Side-chain substitutions in a minibinder against a bacterial VOC family protein

Target, a bacterial VOC family protein: MTKLNTYLNFAGNTEEAFNFYKSVFGGELTPIVRFKDMPMEGVKIPKEDENKVMHVGLPIGNDQMLMATDTLESLGQKLVQGNNVYISVHPNIFKV

Starting binder, 92 residues: SRLYRILSVQALNIKTGKPSEDVKNKLKDATVEVDDDGRVRFFDKDGKQVFDADIVVNLFDPDKDGRKPMLQAHVMEDGEEVFVPALLELLN

Predicted structure:
Amino acid sequence: MTKLNTYLNFAGNTEEAFNFYKSVFGGELTPIVRFKDMPMEGVKIPKEDENKVMHVGLPIGNDQMLMATDTLESLGQKLVQGNNVYISVHPNIFKV
Amino acid sequence: SRLYRILSVQALNIKTGKPSEDVKNKLKDATVEVDDDGRVRFFDKDGKQVFDADIVVNLFDPDKDGRKPMLQAHVMEDGEEVFVPALLELLN
């Protein structure tokens, strides 16, 4: 069966957004990896960006995952918000 | 299509948050091809394609002279999903 994983880009608030998504969908975030946790040769991360999220995921059921990264304008990464994609999520599974 | 050299790469098992040395080693001195449809392929130092074609990517184009593109890809290795951030250099 085809599965859809959603990969999101944020301007620096990925961690806050994913804590909210966790409160809605339940489950656990994958280990949050920050830019300071994965140094790369030839890439200098400014102090203001070091704690931003390089990768996080949240399993949301049916073997599907939300994932995200913070875009770093300091590295020339530009976040462009459009209006041509909307994702409707229907959380109909509640486990207590 | 565009062809890039990988200048620098890391590899991270997304479930554990730990390095994936096998993936990192496969991508040492590797190249990346991005076709007109946005499909990404990796080729190792010997020119052999590695990983399956179902690779999820972000490719960040720089907005300033002299900056290198950054790729963020997901590949599968031994049934595990691995996050691959890479600094690229355009070859063509």

The site on the target combined strand residues Y7, N9, M67 and T69, loop residues including V33, M38 to V43, M54 and H55, and helical residues including F35, S74 and L75. The binder met it mainly with strands 1, 5, 6 and 7. All structures and binding changes below were computed, not measured. Each step was compared with the parent sequence, the best design up to that point, and every substitution was in the binder.

1. A11G removed the methyl group from a strand 1 alanine that grazed target M38. Here the substitution lowered predicted binding, and it was dropped. Glycine still grazed that methionine, but binder F60 lost target T71, and binder R67 lost target S74 and L75. A more flexible strand may have shifted the binder's seating.

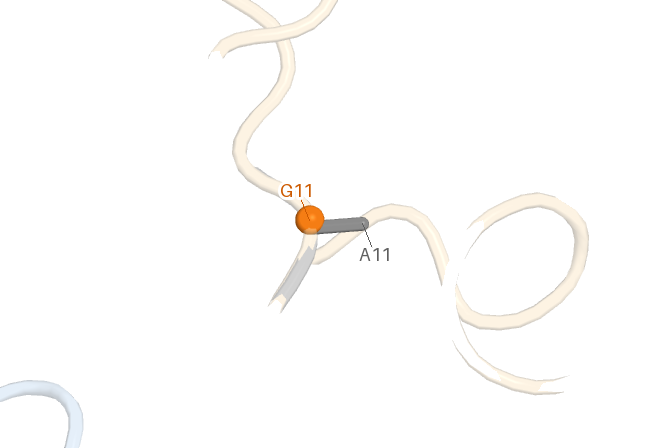
A11G, with no target residue near enough to draw; close-ups show old side chains in gray, new ones in orange and target residues in blue. These views use one predicted model apiece and draw its polar contacts as dashes; a bond that most other predictions lack is treated as absent in the text.

2. G17Y replaced a loop glycine lying just within reach of target P31. With tyrosine in place, the binder was expected to bind far worse, so glycine stayed. The variant could not be placed reliably on the target. Perhaps the ring had no room, or the loop needed a backbone shape that glycine adopts easily.

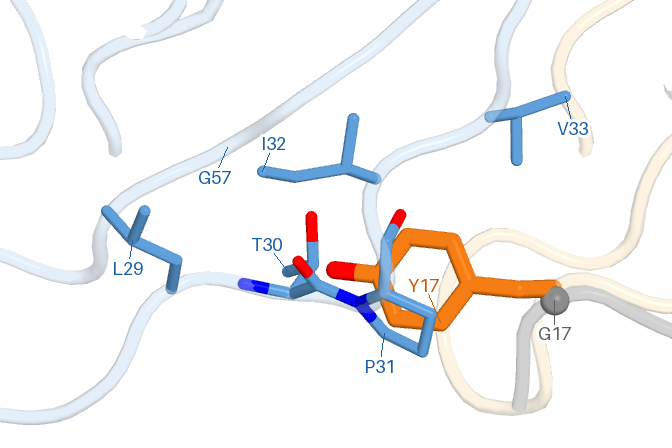
G17Y, laid onto the parent's pose, with target L29 to V33 and G57.

3. L12F changed a strand 1 leucine resting against target V33 and M38, while N58T changed a strand 5 asparagine hydrogen-bonded to target N9. The pair gave a better predicted binder and became the parent sequence. F12 kept both contacts and added target M54 and H55, whereas T58 had no lasting partner. The ring probably covered this largely nonpolar patch more fully, although neither substitution was tested alone.

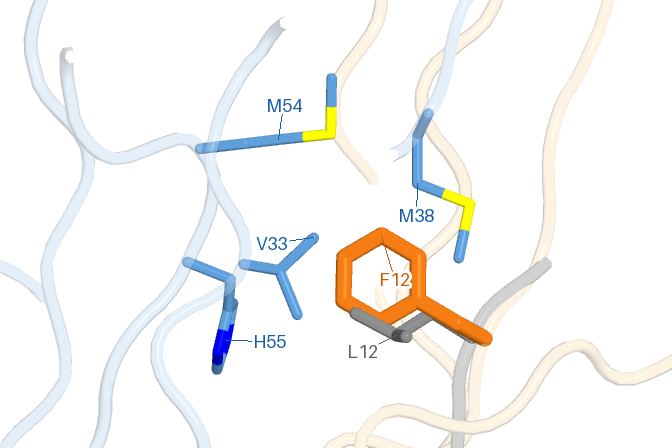
L12F with target V33, M38, M54 and H55.

4. F12Y added a hydroxyl to that ring, and F83L replaced a strand 7 phenylalanine lying against target M54 and H55. Of the two sequences, the parent was the better predicted binder and was kept. Y12 hydrogen-bonded to the backbone of target D37 but retained only M38 of its former partners, and L83 lost target H55. New hydrogen bonds, including two from binder Q72, apparently did not repay the lost packing.

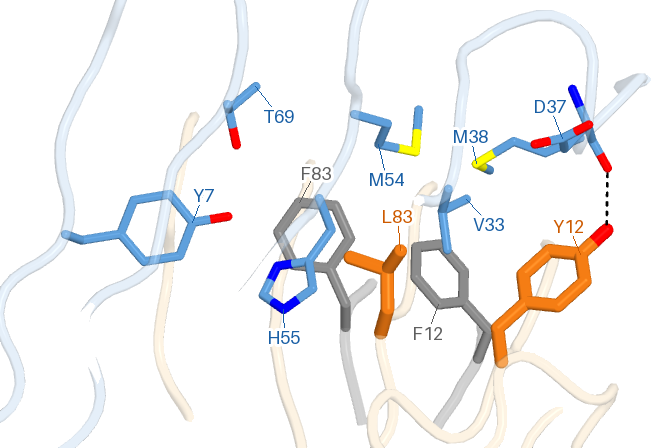
F12Y and F83L with target Y7, V33, D37, M38, M54, H55 and T69.

5. S8F replaced a strand 1 serine that touched target E41 and hydrogen-bonded to its backbone. Here predicted binding fell sharply, and serine was retained. F8 lay against target M40 and E41 without the hydrogen bond. A small polar group probably suited this stretch of backbone better than a bulky ring.

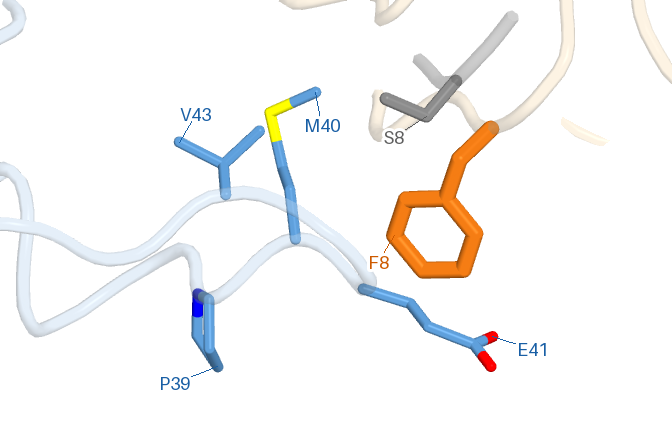
S8F with target P39, M40, E41 and V43.

6. S8H put a polar ring in place of the same serine, the partner of target E41. With histidine there, the binder was expected to bind worse, and the parent stood. H8 also touched target M40 and E41 without the backbone bond, while binder Q10 lost target M40. Polarity alone seemed insufficient, suggesting that serine's short reach mattered.

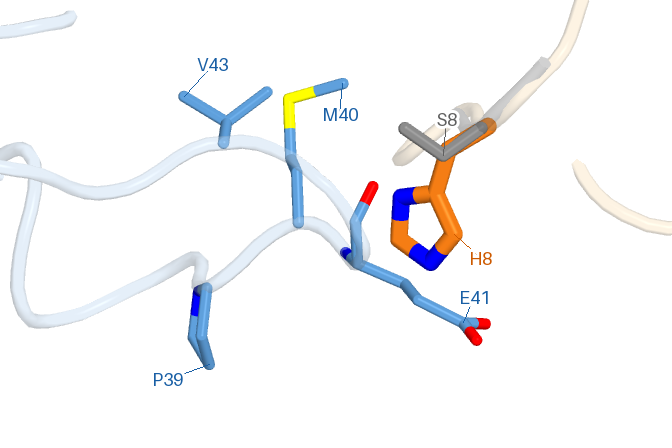
S8H with target P39, M40, E41 and V43.

7. F60D put a charge in place of a strand 5 ring touching target T71 and Q77, and F83I changed the ring against target M54 and H55. The result was a worse predicted binder, which was set aside. D60 only skimmed target Q77. I83 kept both partners, but binder F12 lost target H55 and binder P85 lost target M54. Thinner packing at either place could have been responsible.

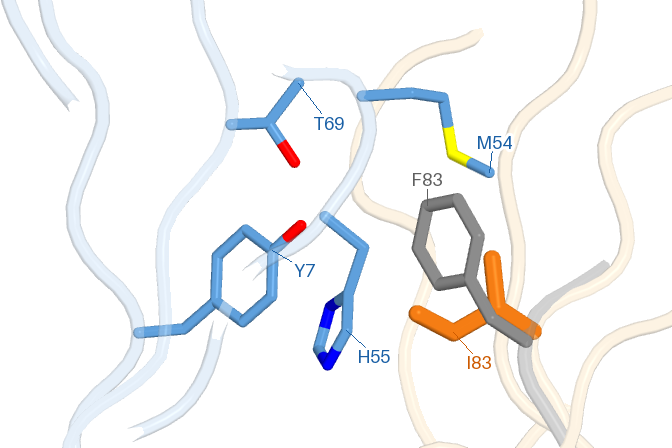
F83I with target Y7, M54, H55 and T69.

8. F12R replaced the ring spanning target V33, M38, M54 and H55, while K26L changed a helix 1 lysine with no regular target partner. Between parent and variant, the prediction favored the parent, which remained. R12 kept target V33 and M38 and hydrogen-bonded to the D37 backbone, but gave up M54 and H55. L26 stayed out of contact, so a charged chain on the nonpolar patch was the likelier cost.

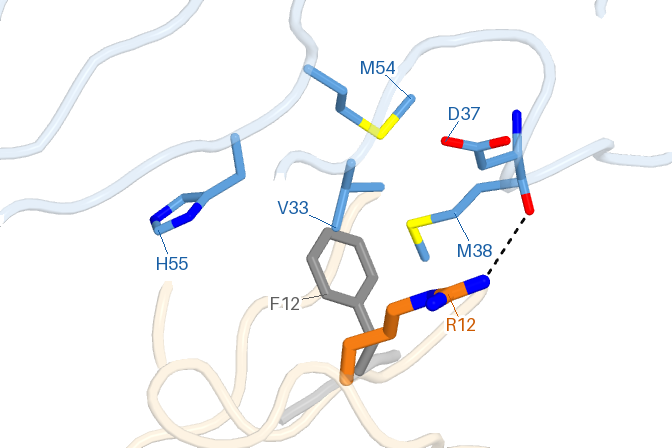
F12R with target V33, D37, M38, M54 and H55.

9. I14L changed a loop isoleucine touching target H55. H74N shortened a strand 6 histidine that lay against target Y7 and M67 and hydrogen-bonded to H55. Here the pair greatly lowered predicted binding and was discarded. L14 still met target H55, but N74 hardly reached that histidine or M67, and binder F12 lost it too. Weaker contact around target H55 was a plausible cause, with the blame unassigned.

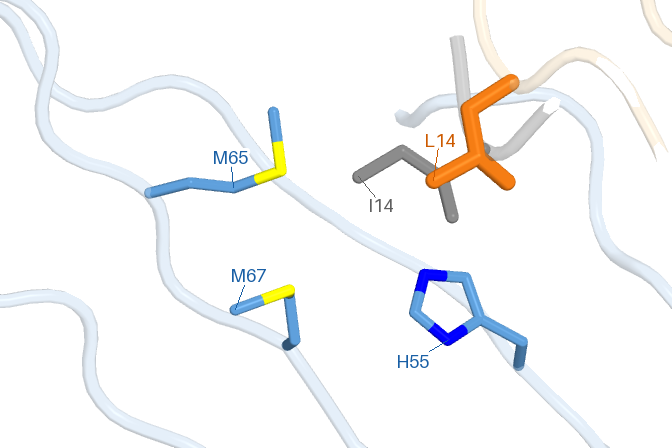
I14L with target H55, M65 and M67.

10. P85W replaced a strand 7 proline in contact with target M40 and M54. With tryptophan in place, the binder was expected to bind better, and this became the parent sequence. W85 kept both methionines and added target F35, M38, V43 and I45. The broad indole probably filled a hydrophobic pocket that proline had only begun to occupy. As a lone substitution, it could be credited with the gain.

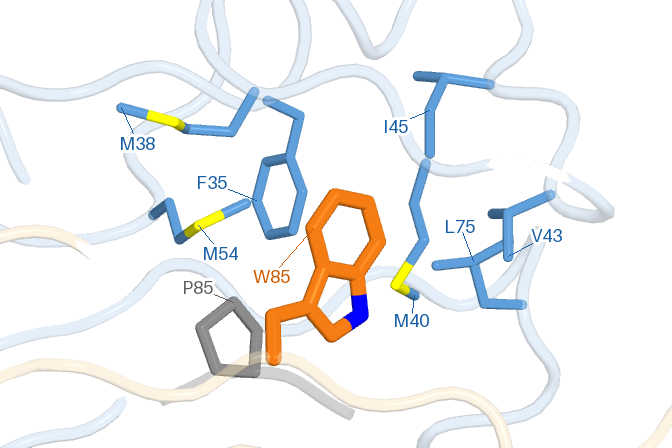
P85W with target F35, M38, M40, V43, I45, M54 and L75.

11. P19F replaced a loop proline resting on target M38. The outcome was essentially no change in predicted binding, and proline stayed. F19 touched the same methionine, while binder Q10 lost its packing against target P39. The larger ring found no new partner, which may explain why it added nothing.

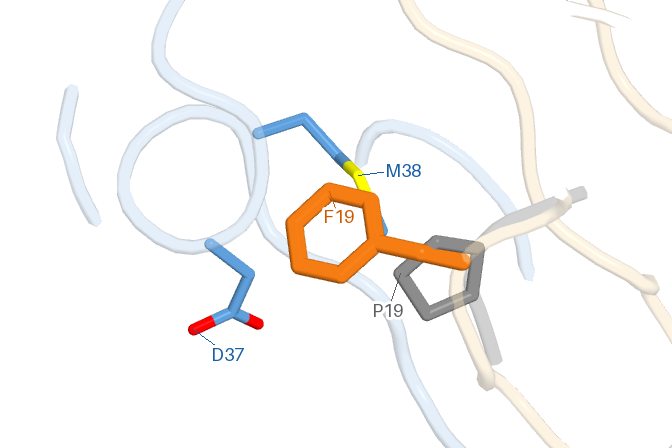
P19F with target D37 and M38.

12. F12K replaced the ring on target V33, M38, M54 and H55, I14L changed the loop contact with target H55, and I55L altered a strand 5 contact with target Y7. Of the two sequences, the parent was by far the better predicted binder and was kept. Both leucines held their partners, but K12 lost target M54 and H55, as arginine had. Losing the ring probably hurt, though I14L, now present in two large declines, may have contributed.

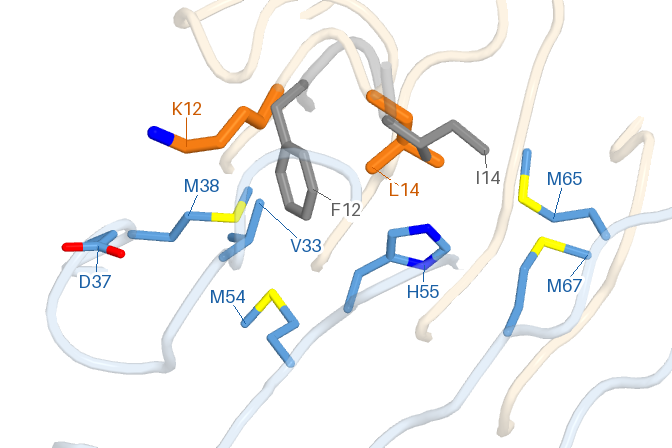
F12K and I14L with target V33, D37, M38, M54, H55, M65 and M67.

13. F12M, made alone, exchanged the ring on target V33, M38, M54 and H55 for a flexible nonpolar chain. Here the substitution reduced predicted binding, so phenylalanine stayed. M12 lost target M54, and binder V57 lost target Y7, although binder F60 and Q72 gained contacts. The patch seemed to prefer phenylalanine's shape as well as its hydrophobicity.

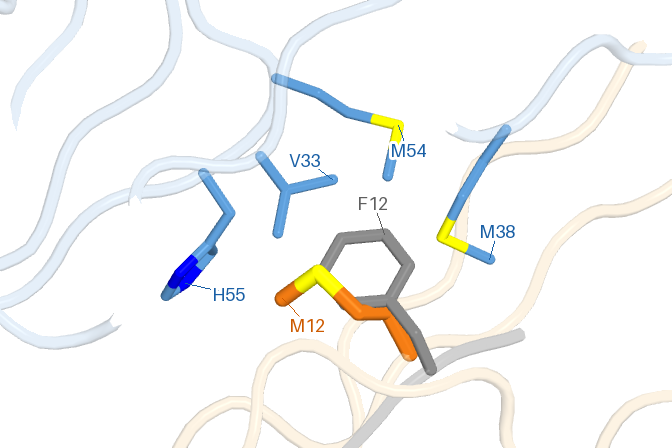
F12M with target V33, M38, M54 and H55.

14. T16L changed a loop threonine at the fringe of target P31, and A86I a strand 7 alanine at the fringe of target M40. With both in place, the binder was expected to bind about the same, and neither was adopted. The contacts remained glancing, so the added nonpolar bulk probably found little to bury itself against.

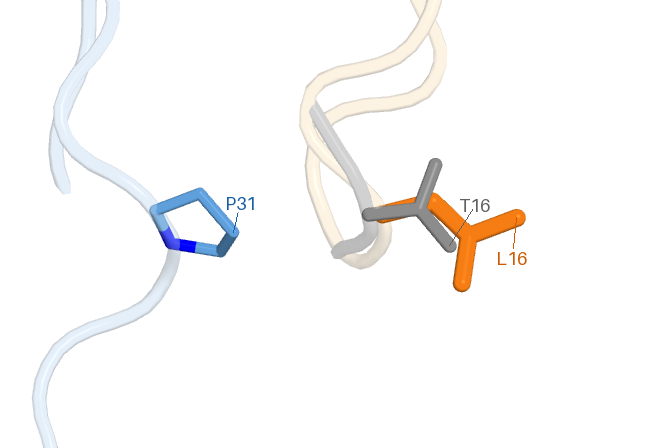
T16L with target P31.

15. Q10M replaced a strand 1 glutamine that lay along target M38, P39 and M40 and hydrogen-bonded to the P39 backbone. K15L changed a loop lysine grazing target P31, and H74Y a histidine then touching target Y7. Together they gave a worse predicted binder, which was not kept. M10 retained only target M38, and L15 remained peripheral. Y74 added a hydrogen bond to target H55, while binder F83 lost that residue. Losing glutamine's hold on the loop may have outweighed tyrosine's gain.

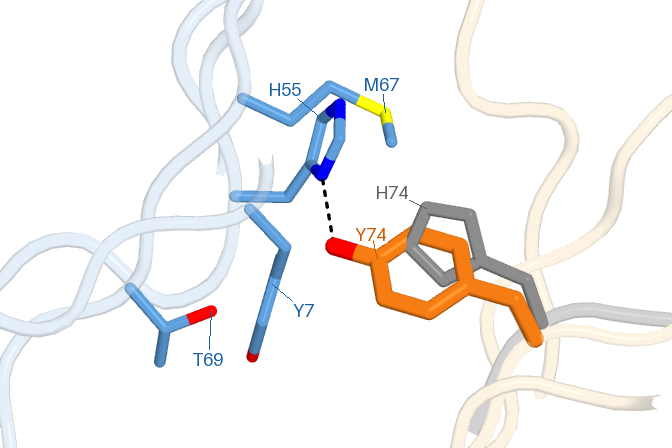
H74Y with target Y7, H55, M67 and T69.

16. R67K changed a loop arginine hydrogen-bonded to the backbone of target S74, and F83M the ring against target M54 and H55. Neither parent nor variant was clearly the better predicted binder, so the parent stood. K67 preserved the bond and touched target L75, while M83 kept only target H55. Both may have been tolerable, or their effects may have cancelled.

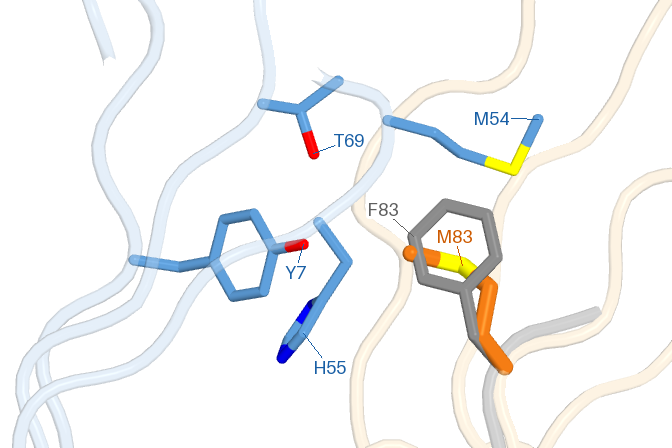
F83M with target Y7, M54, H55 and T69.

17. F12Y again changed the ring on target V33, M38, M54 and H55. V57T altered a strand 5 valine touching target Y7 and T69, and R67T removed the arginine bonded to target S74. Here the three lowered predicted binding and were dropped. This time Y12 kept all of phenylalanine's partners, but T57 lost target T69 and T67 lost the backbone bond. Those losses, or a poorly accommodated tyrosine hydroxyl, could explain the decline.

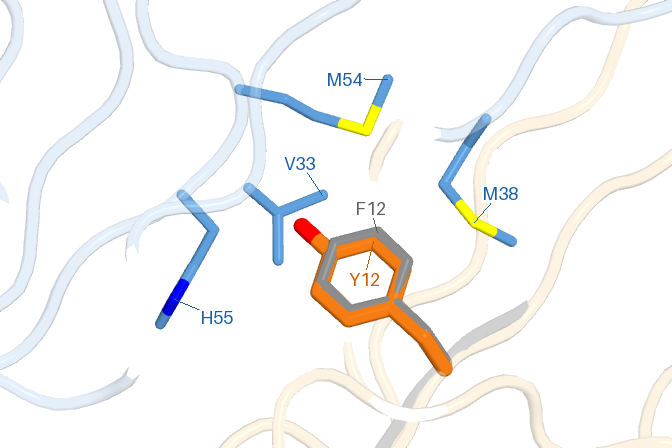
F12Y with target V33, M38, M54 and H55.

18. I14T changed the isoleucine touching target H55, K15R the lysine grazing target P31, and T58N restored asparagine where threonine skimmed target Q77. With these in place, the binder was expected to bind better, and they were carried forward. T14 and R15 kept the same partners, and N58 only brushed target N9, T69 and T71, without its original hydrogen bond. The contacts did not explain the gain.

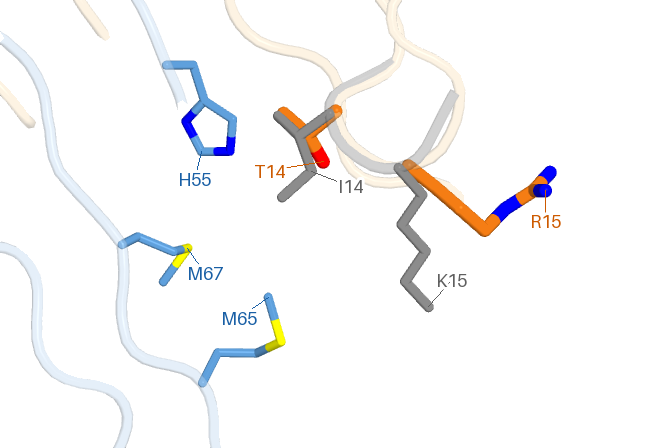
I14T and K15R with target H55, M65 and M67.

The best design overall came from step 18 and differed from the start by L12F, I14T, K15R and P85W. It was predicted to bind far better than the start, with a confidently modelled interface.

Final binder: SRLYRILSVQAFNTRTGKPSEDVKNKLKDATVEVDDDGRVRFFDKDGKQVFDADIVVNLFDPDKDGRKPMLQAHVMEDGEEVFVWALLELLN

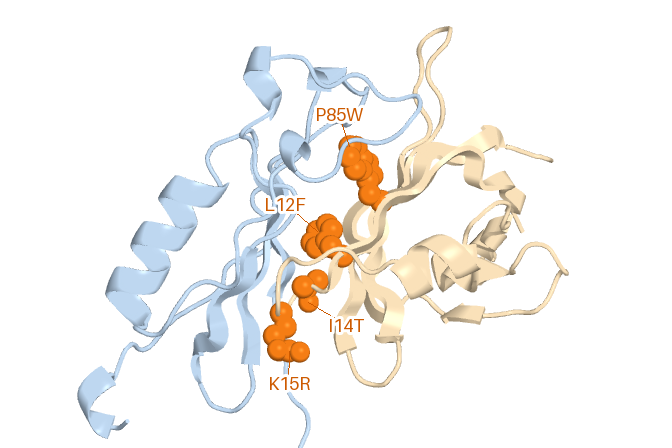
The final complex, with the target pale blue, the binder pale orange and side chains that differ from the start as orange spheres.

The predictions favored two large aromatic anchors on the binder: tryptophan at 85 among target F35, M38, M40, V43, I45 and M54, and phenylalanine at 12 across target V33, M38, M54 and H55. Beside them, they favored a small hydrogen-bonding serine at 8 and, less certainly, glutamine at 10, gripping the backbone of target E41 and P39.

Supporting roles were less firmly established. Nonpolar binder I55 and V57 covered target Y7, F60 met target L75 to Q77, M70 and L87 met target V43, and F83 and T14 met target H55. At binder position 67, a long basic side chain reached the backbone of target S74.

The predictions disfavored rings at binder position 8, tyrosine for G17, glycine for A11 and methionine for F12. Variants with a charge or hydroxyl at 12, leucine at 14 or a replacement for binder H74 also fared worse, though always alongside other substitutions. Extra bulk at 16, 19 and 86 brought no predicted benefit, and larger side chains helped where they reached additional nonpolar target surface.